The binder covers a surface of a plasmid stabilization protein from Alicyclobacillaceae that spans an exposed strand edge, the neighbouring sheet and adjacent helices. Structures and outcomes are computed, not measured: each reported change in binding expresses how a structure prediction model rates that variant's interface.

Target sequence: MIEQVLWSLESLRFLQSITSSHFTPDETSIYRRNLMNEIEQKIIVLGTSMPSKEEQYLGTYRVVVDRHKVYYSLDPLGTVAYIESIKHMRMQ

Starting binder, a 92-residue minibinder: MLPDIDPDDVLHVFYERIGDDPKIVVFFVVAPDDDGEPVAYREVVDRDDEDFIAFISSVQSPAADLSDADMERILSAAERAAADPAARRRAR

Predicted structure:
Amino acid sequence: MIEQVLWSLESLRFLQSITSSHFTPDETSIYRRNLMNEIEQKIIVLGTSMPSKEEQYLGTYRVVVDRHKVYYSLDPLGTVAYIESIKHMRMQ
Amino acid sequence: MLPDIDPDDVLHVFYERIGDDPKIVVFFVVAPDDDGEPVAYREVVDRDDEDFIAFISSVQSPAADLSDADMERILSAAERAAADPAARRRAR
């Protein structure tokens, strides 16, 4: 069972880049924190149930949270999930 | 070896891959003993090491309450550590 989720610096830089013409900076900050919480909870709940299908992400797992694809890997014991990459679904 | 850090004092943990190497760079943000600022440590660890996995599993859920200011602080610390190879872990 996954007991901890670690974020890569790359994924943090992605989160920091989130902006919206429809939100104030404070609203964006709240959204970002909520997104991180939802990502962690979904990774813990789903574990290994959703293997990535894309060739470049083989060996990882994928969850989708609020139109973001989140790719992660596990340590050999399956205790720690390592967030490798986050991509917004509008990205081609 | 892991740094001599009490996992209960760890506020945040983030990582950076070293290519395909099982070793990763880990950044620990640790609460100070007094009213000072949190201290960042940079360690190179083997992500498959059972002692490291046990340590990380003991850390509280560090990213869920990450503020924008802390995120900027962590990313800045990571950039400084990359620019100064002599800035190594405090223990050993």

The binder's first strand pairs with the target backbone at W7 and L9. Its first helix lies over target Q4, L6 and V80, and its second meets L9, L12, Q16 and R32. This binder is the initial lead, and each design modifies the current lead and is compared with it.

## Design 1

The changes are F14→Y, I53→W and S61→G. Binder F14 lies against target W7, L9 and L12, I53 meets target D75 and T79, and S61 has no lasting partner.

The design underperforms severely in silico. W53 spreads across target L6, D75, P76, V80 and Y82, while binder I56 loses target L6 and its backbone hydrogen bond to Q4. The bulky indole may displace its neighbour.

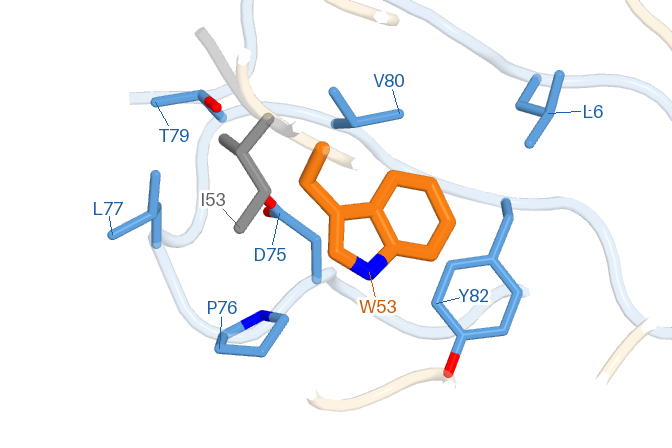
I53→W near target L6, D75, P76, V80 and Y82, with the old side chain gray, the new one orange and target residues blue. Throughout, dashed lines are the polar contacts of just the one model drawn; some don't hold up in repeat predictions, and the text doesn't count them.

## Design 2

F14→M, L66→F and L75→F are combined. Binder F14 contacts target W7, L9 and L12, L66 grazes target L12, R33 and M36, and L75 rests on target L12.

The set is predicted to be neutral and is not retained. M14 keeps target L9 and L12, and F75 extends to target L9, R13 and Q16. This greasy patch seems to accept different hydrophobic shapes.

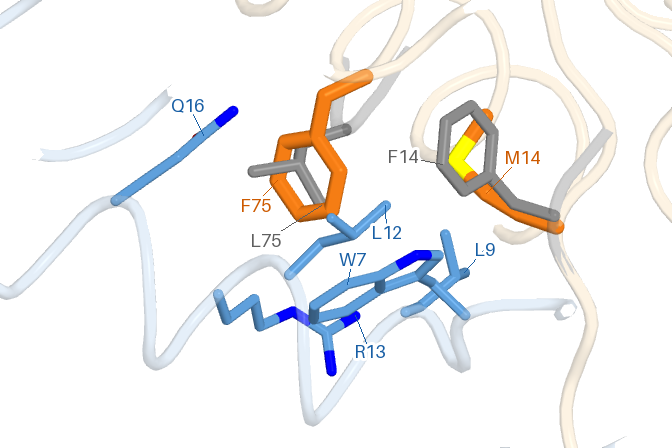
L75→F and F14→M beside target W7, L9, L12, R13 and Q16.

## Design 3

This design carries I24→Y, Q60→A and L75→Q. Binder I24 and Q60 only brush target Y82 and Q4, respectively, while L75 covers target L12.

The changes are predicted to weaken binding. Q75 hydrogen-bonds to target Q16 but leaves L12, and neither Y24 nor A60 finds a partner. An exposed hydrogen bond may be poor compensation for hydrophobic cover.

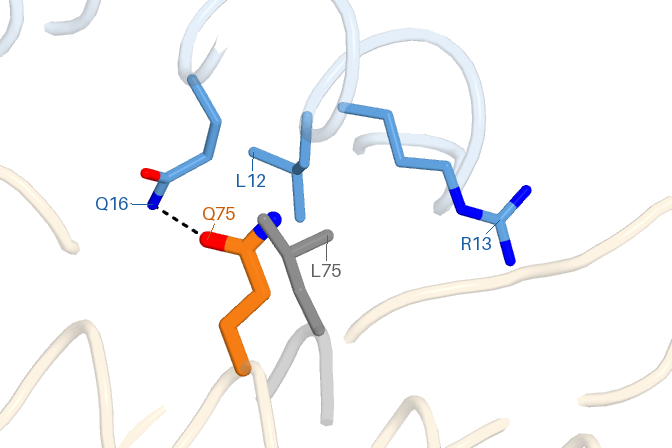
L75→Q near target L12, R13 and Q16, with the old binder laid onto the new pose.

## Design 4

E16→P, I53→T and E72→K alter binder residues that meet target L9, meet target D75 and T79, and skim target Q16, respectively.

The combination is predicted to be highly damaging. K72 settles against target Q16, but P16 disengages, T53 makes only marginal contact, and binder Y15 loses its backbone bond to target W7. Proline lacks an amide hydrogen and fits strands poorly, so it probably disturbs the pairing.

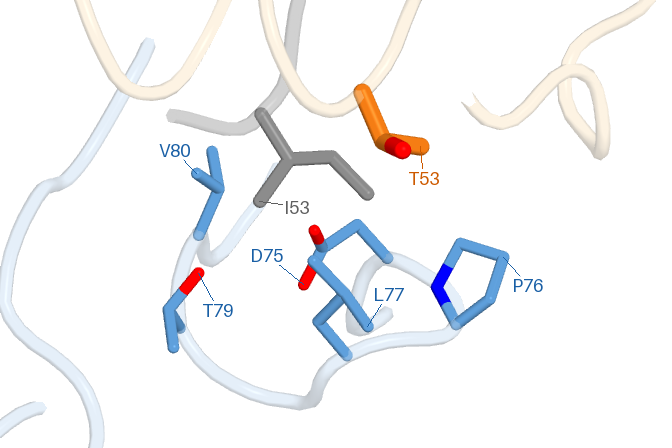
I53→T near target D75, P76, L77, T79 and V80.

## Design 5

The changes are F14→I, Y15→A and A78→L. Binder F14 and A78 both touch target L9, with F14 also reaching W7 and L12. Binder Y15 forms the strand pairing, lies against target L6, W7, S8, Y82 and I83, and hydrogen-bonds to the I83 backbone.

The predicted effect is strongly deleterious. The model cannot place the binder reliably, so contacts offer no explanation. Removing aromatic rings while crowding target L9 is one possibility.

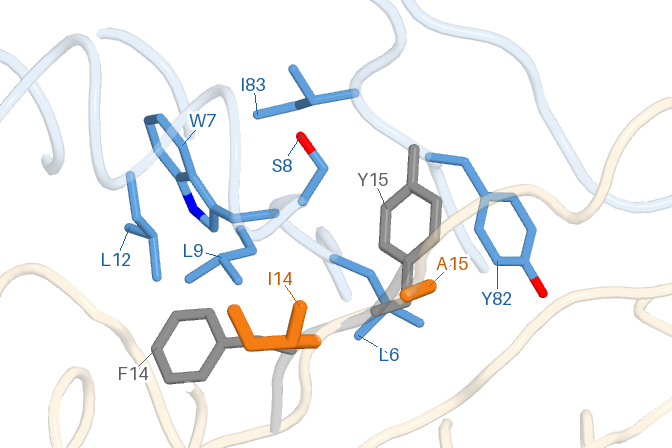
Y15→A and F14→I with target L6, W7, S8, L9, L12, Y82 and I83.

## Design 6

Y15→H, F27→M and D68→R come together. Binder Y15 bridges the target's edge strand and Y82, F27 touches target L9, and D68 forms a hydrogen bond with target S29 and a salt bridge with R32.

This design underperforms in silico. The binder docks differently, with H15 and M27 detached and R68 engaging target M36, N37 and E40. Charge reversal may drive it away from target R32 toward the acidic E40.

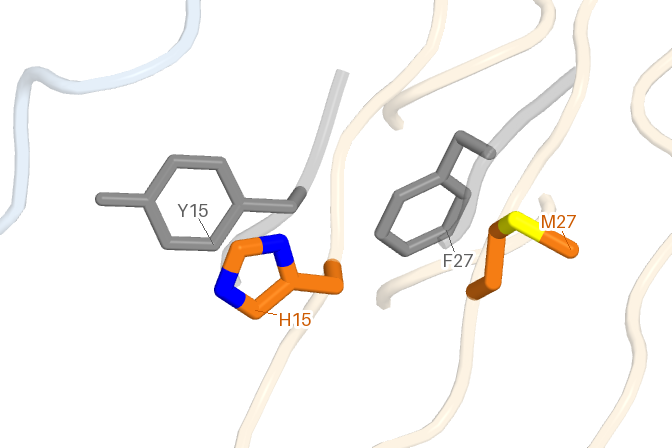
Y15→H and F27→M, with the old binder laid onto the new pose and no target residue close enough to draw.

## Design 7

The changes are I56→Q, P62→V and M71→L. Binder I56 contacts target Q4, L6 and V80 and bonds to Q4 through its backbone. Binder P62 grazes target Q4, and M71 meets target Q16 and R32.

Binding is predicted to weaken. Q56 keeps target V80 and hydrogen-bonds to Y82 but abandons Q4 and L6, while L71 retains only target Q16. A polar amide may suit the hydrophobic sheet surface less well than isoleucine.

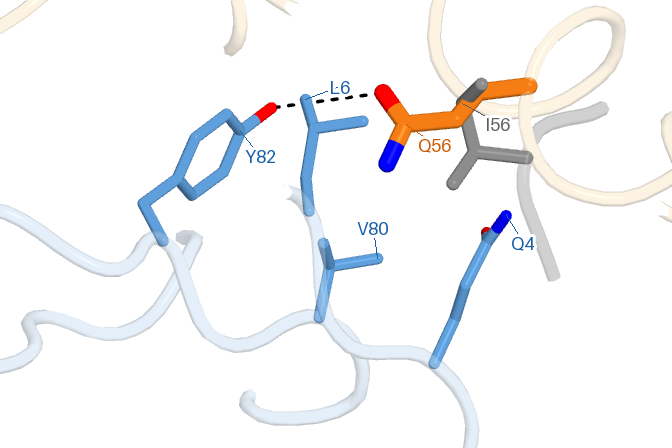
I56→Q among target Q4, L6, V80 and Y82.

## Design 8

Y15→R, F27→A and F52→L replace the binder's strand-pairing tyrosine, a ring against target L9 and a ring that skims target Y82.

The changes are predicted to be tolerated, and the lead stands. R15 keeps only target Y82, and A27 and L52 are unengaged. New backbone-mediated hydrogen bonds, from binder E16 to target L9 and binder D68 to target Q16, may compensate, although the contacts do not fully explain the result.

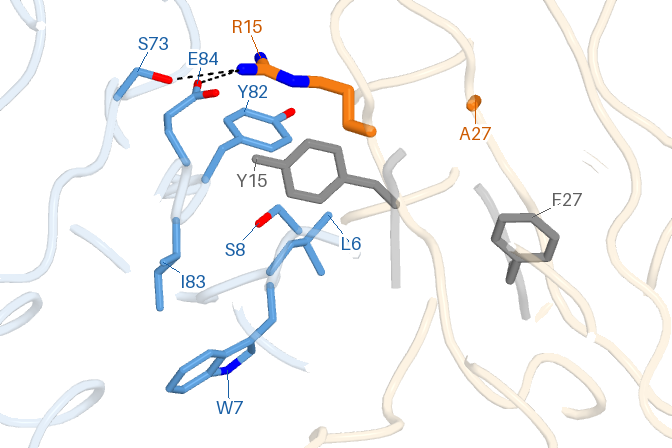
Y15→R and F27→A with target L6, W7, S8, Y82, I83 and E84.

## Design 9

Y15→N accompanies D65→W. Binder Y15 spans target L6 through L9, Y82 and I83, whereas D65 has no regular partner.

The pair is predicted to be deleterious. N15 bonds to the target backbone at L6 and W7 and touches S8 and Y82, but loses L9 and I83. W65 stays unengaged. Reduced coverage could contribute, though the arginine variant lost more without a penalty.

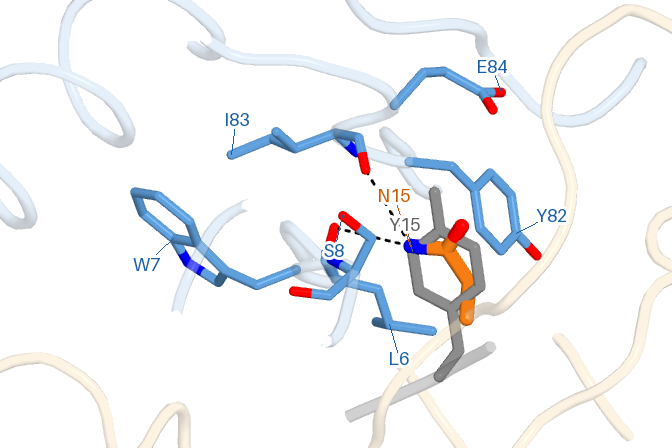
Y15→N beside target L6, W7, S8, Y82, I83 and E84.

## Design 10

The changes are E16→H and A64→G. Binder E16 rests on target L9, and A64 lightly touches target R33, N37 and E40.

The design outperforms the current lead in silico and replaces it, carrying both changes forward. H16 keeps target L9, G64 has no partner, and binder E72 and E79 form salt bridges with target R13. Removing a negative charge near target E10 may help, as may a more flexible loop. The E79 bridge also appears in underperforming designs, so it is not enough alone.

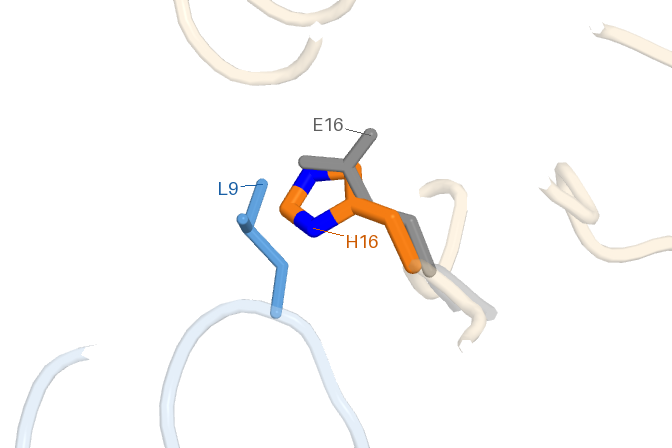
E16→H against target L9.

## Design 11

D48→N and M71→L modify a binder loop residue against target P76 and a helix residue that now only grazes target Q16.

The predicted effect is neutral, and neither change is kept. N48 preserves the contact with target P76, and L71 sits more firmly on target Q16. Both are conservative in size, which may explain the tolerance.

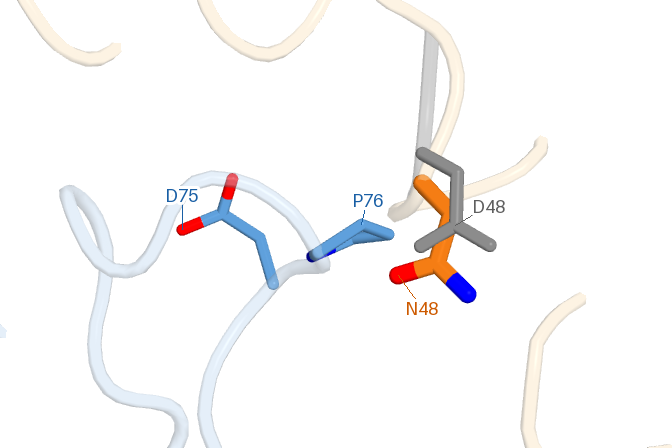
D48→N near target D75 and P76.

## Design 12

L75→F is paired with E79→D. In the current lead, binder L75 contacts target L12, R13 and Q16, while E79 lies along target L9 and pairs with R13.

The design is predicted to weaken binding. F75 adds target L9, and the shorter D79 keeps its salt bridge but leaves L9. Binder E72 loses target R13. Since F75 was tolerated in design 2, the shortened acid or the combination may be responsible.

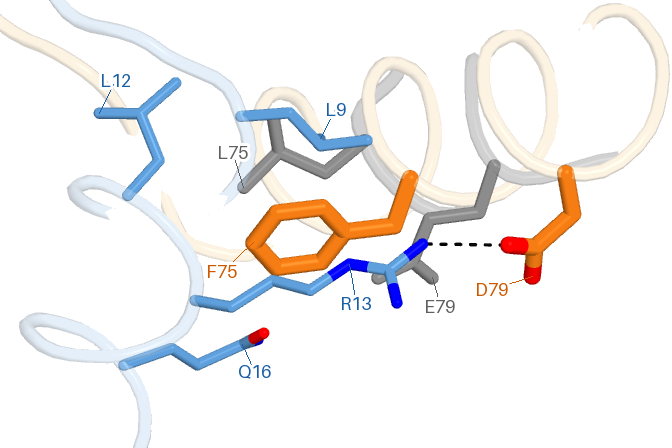
L75→F and E79→D beside target L9, L12, R13 and Q16.

## Design 13

The changes are D48→N, S57→R and S76→T. Binder D48 touches target P76, S57 skims target E3, T79 and V80, and S76 brushes target R13.

The set is predicted to be advantageous, and all three changes pass into the new lead. R57 lies against target E3 and forms a salt bridge with it, while N48 and T76 behave like their predecessors. This charge pair is the likeliest contributor, though it is not tested alone. Binder R47 gives up its bonds to target S73 and E84.

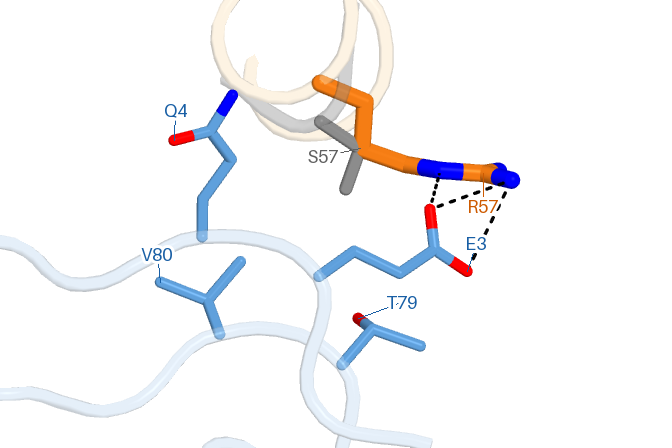
S57→R near target E3, Q4, T79 and V80.

## Design 14

I56→A, M71→L and E72→R are combined. Binder I56 engages target Q4 and L6, M71 meets target Q16, and E72 pairs with target R13.

The design underperforms in silico. A56 keeps only its backbone bond to target Q4, and L71 adds target L12 and R32. Both binder R72 and E79 lack a salt bridge to target R13. Lost packing and lost charge pairing may both contribute.

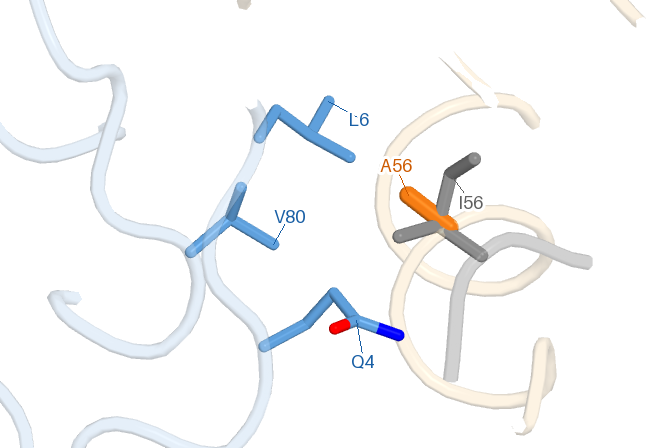
I56→A beside target Q4, L6 and V80.

## Design 15

M71→L and E72→R are made with I56 intact, again replacing the binder residues facing target Q16 and R13.

This pair is also predicted to be damaging, so the penalty does not require I56→A. L71 reaches target L12, Q16 and R32, R72 only skims Q16, and binder E79 leaves target L9. The helix may seat less favourably.

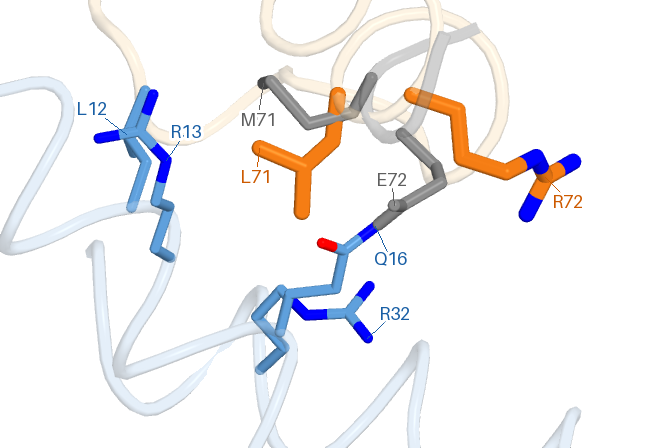
M71→L and E72→R near target L12, R13, Q16 and R32.

## Design 16

I24→R joins E72→R. Binder I24 grazes target Y82, and E72 forms a salt bridge with target R13.

The changes are predicted to be neutral and are not adopted. R24 has no lasting partner, and R72 only brushes target R13 and Q16. The bridge from position 72 thus seems dispensable here, perhaps because binder E79 still pairs with target R13.

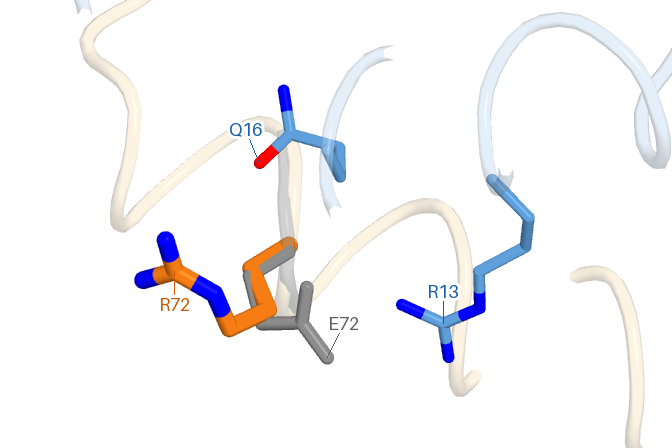
E72→R near target R13 and Q16.

## Design 17

R17→Y and E79→N replace binder residues that form salt bridges with target E84 and R13, respectively. E79 also touches target L9.

Weaker binding is predicted. Y17 and N79 hydrogen-bond to the same charged partners, but N79 leaves target L9. Neutral groups probably complement these charges less well, even though binder R47 regains its bridge to target E84.

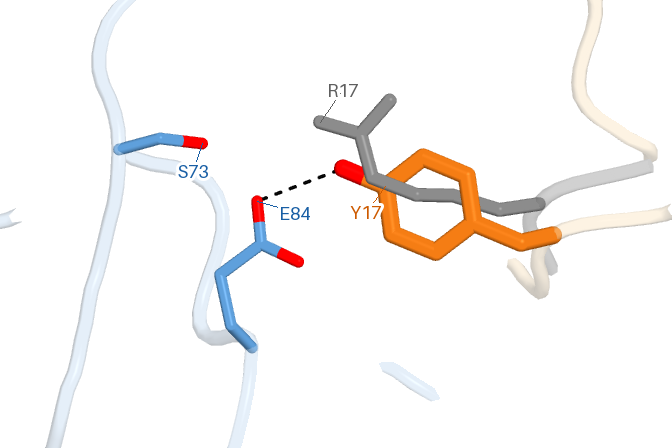
R17→Y beside target S73 and E84.

## Design 18

The changes are P3→L, E37→D and M71→L. Binder P3 and E37 have no consistent target partners, and M71 rests on target Q16.

The design underperforms the current lead in silico. L3 and D37 remain unengaged, L71 only skims target L12 and Q16, and binder I56 loses its backbone bond to target Q4. The contacts identify no clear cause.

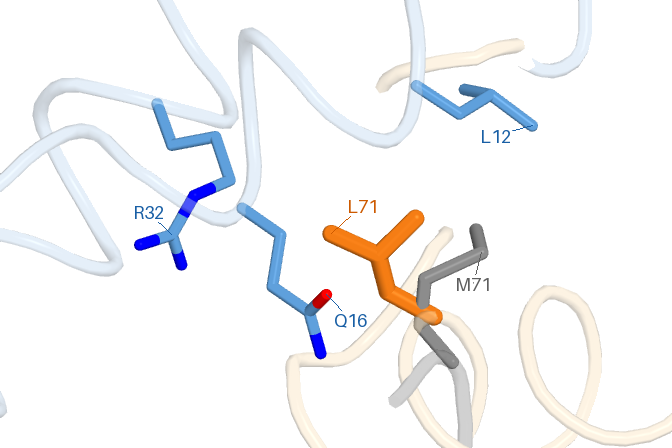
M71→L near target L12, Q16 and R32.

## Final design and target preferences

The best binder is design 13, which carries E16→H, D48→N, S57→R, A64→G and S76→T. It greatly outperforms the starting binder in silico, and its interface is predicted with confidence.

Final sequence: MLPDIDPDDVLHVFYHRIGDDPKIVVFFVVAPDDDGEPVAYREVVDRNDEDFIAFIRSVQSPAGDLSDADMERILTAAERAAADPAARRRAR

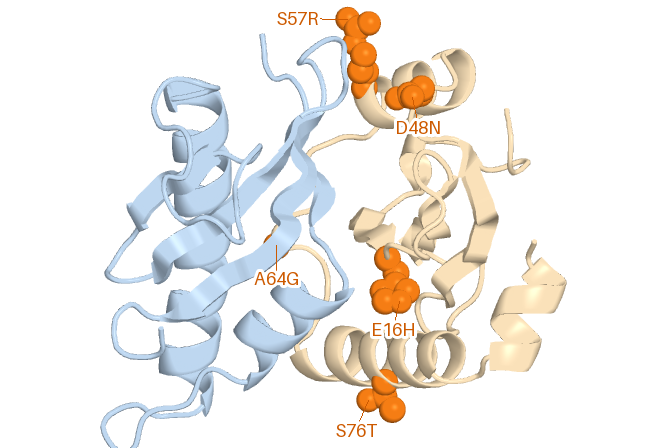
The whole final complex, with the target pale blue, the binder pale orange and side chains that differ from the start as orange spheres.

The predictions favor a binder strand paired with target W7 and L9. Tyrosine at binder position 15 covers this edge and target Y82, although arginine is tolerated in one combination. Histidine at binder position 16 touches target L9 and hydrogen-bonds to E10. Hydrophobic side chains are favored at binder positions 14 and 75, over target L9 and L12, and at 56, over target L6.

Around this core, the predictions favor complementary charges: binder R57 and R17 opposite target E3 and E84, binder D68 opposite target R32, and a full-length glutamate at binder position 79 opposite target R13. The acid at binder position 72 appears less critical.

Because changes come in groups, individual attributions remain inferences. With that limit, the predictions argue against proline in the pairing strand, tryptophan or threonine at binder position 53, polar or very small residues at 56, glutamine at 75, charge reversal at 68, and neutralizing 17 and 79 together. No design with leucine at binder position 71 is predicted to improve on its lead, and added contacts alone do not assure a predicted gain.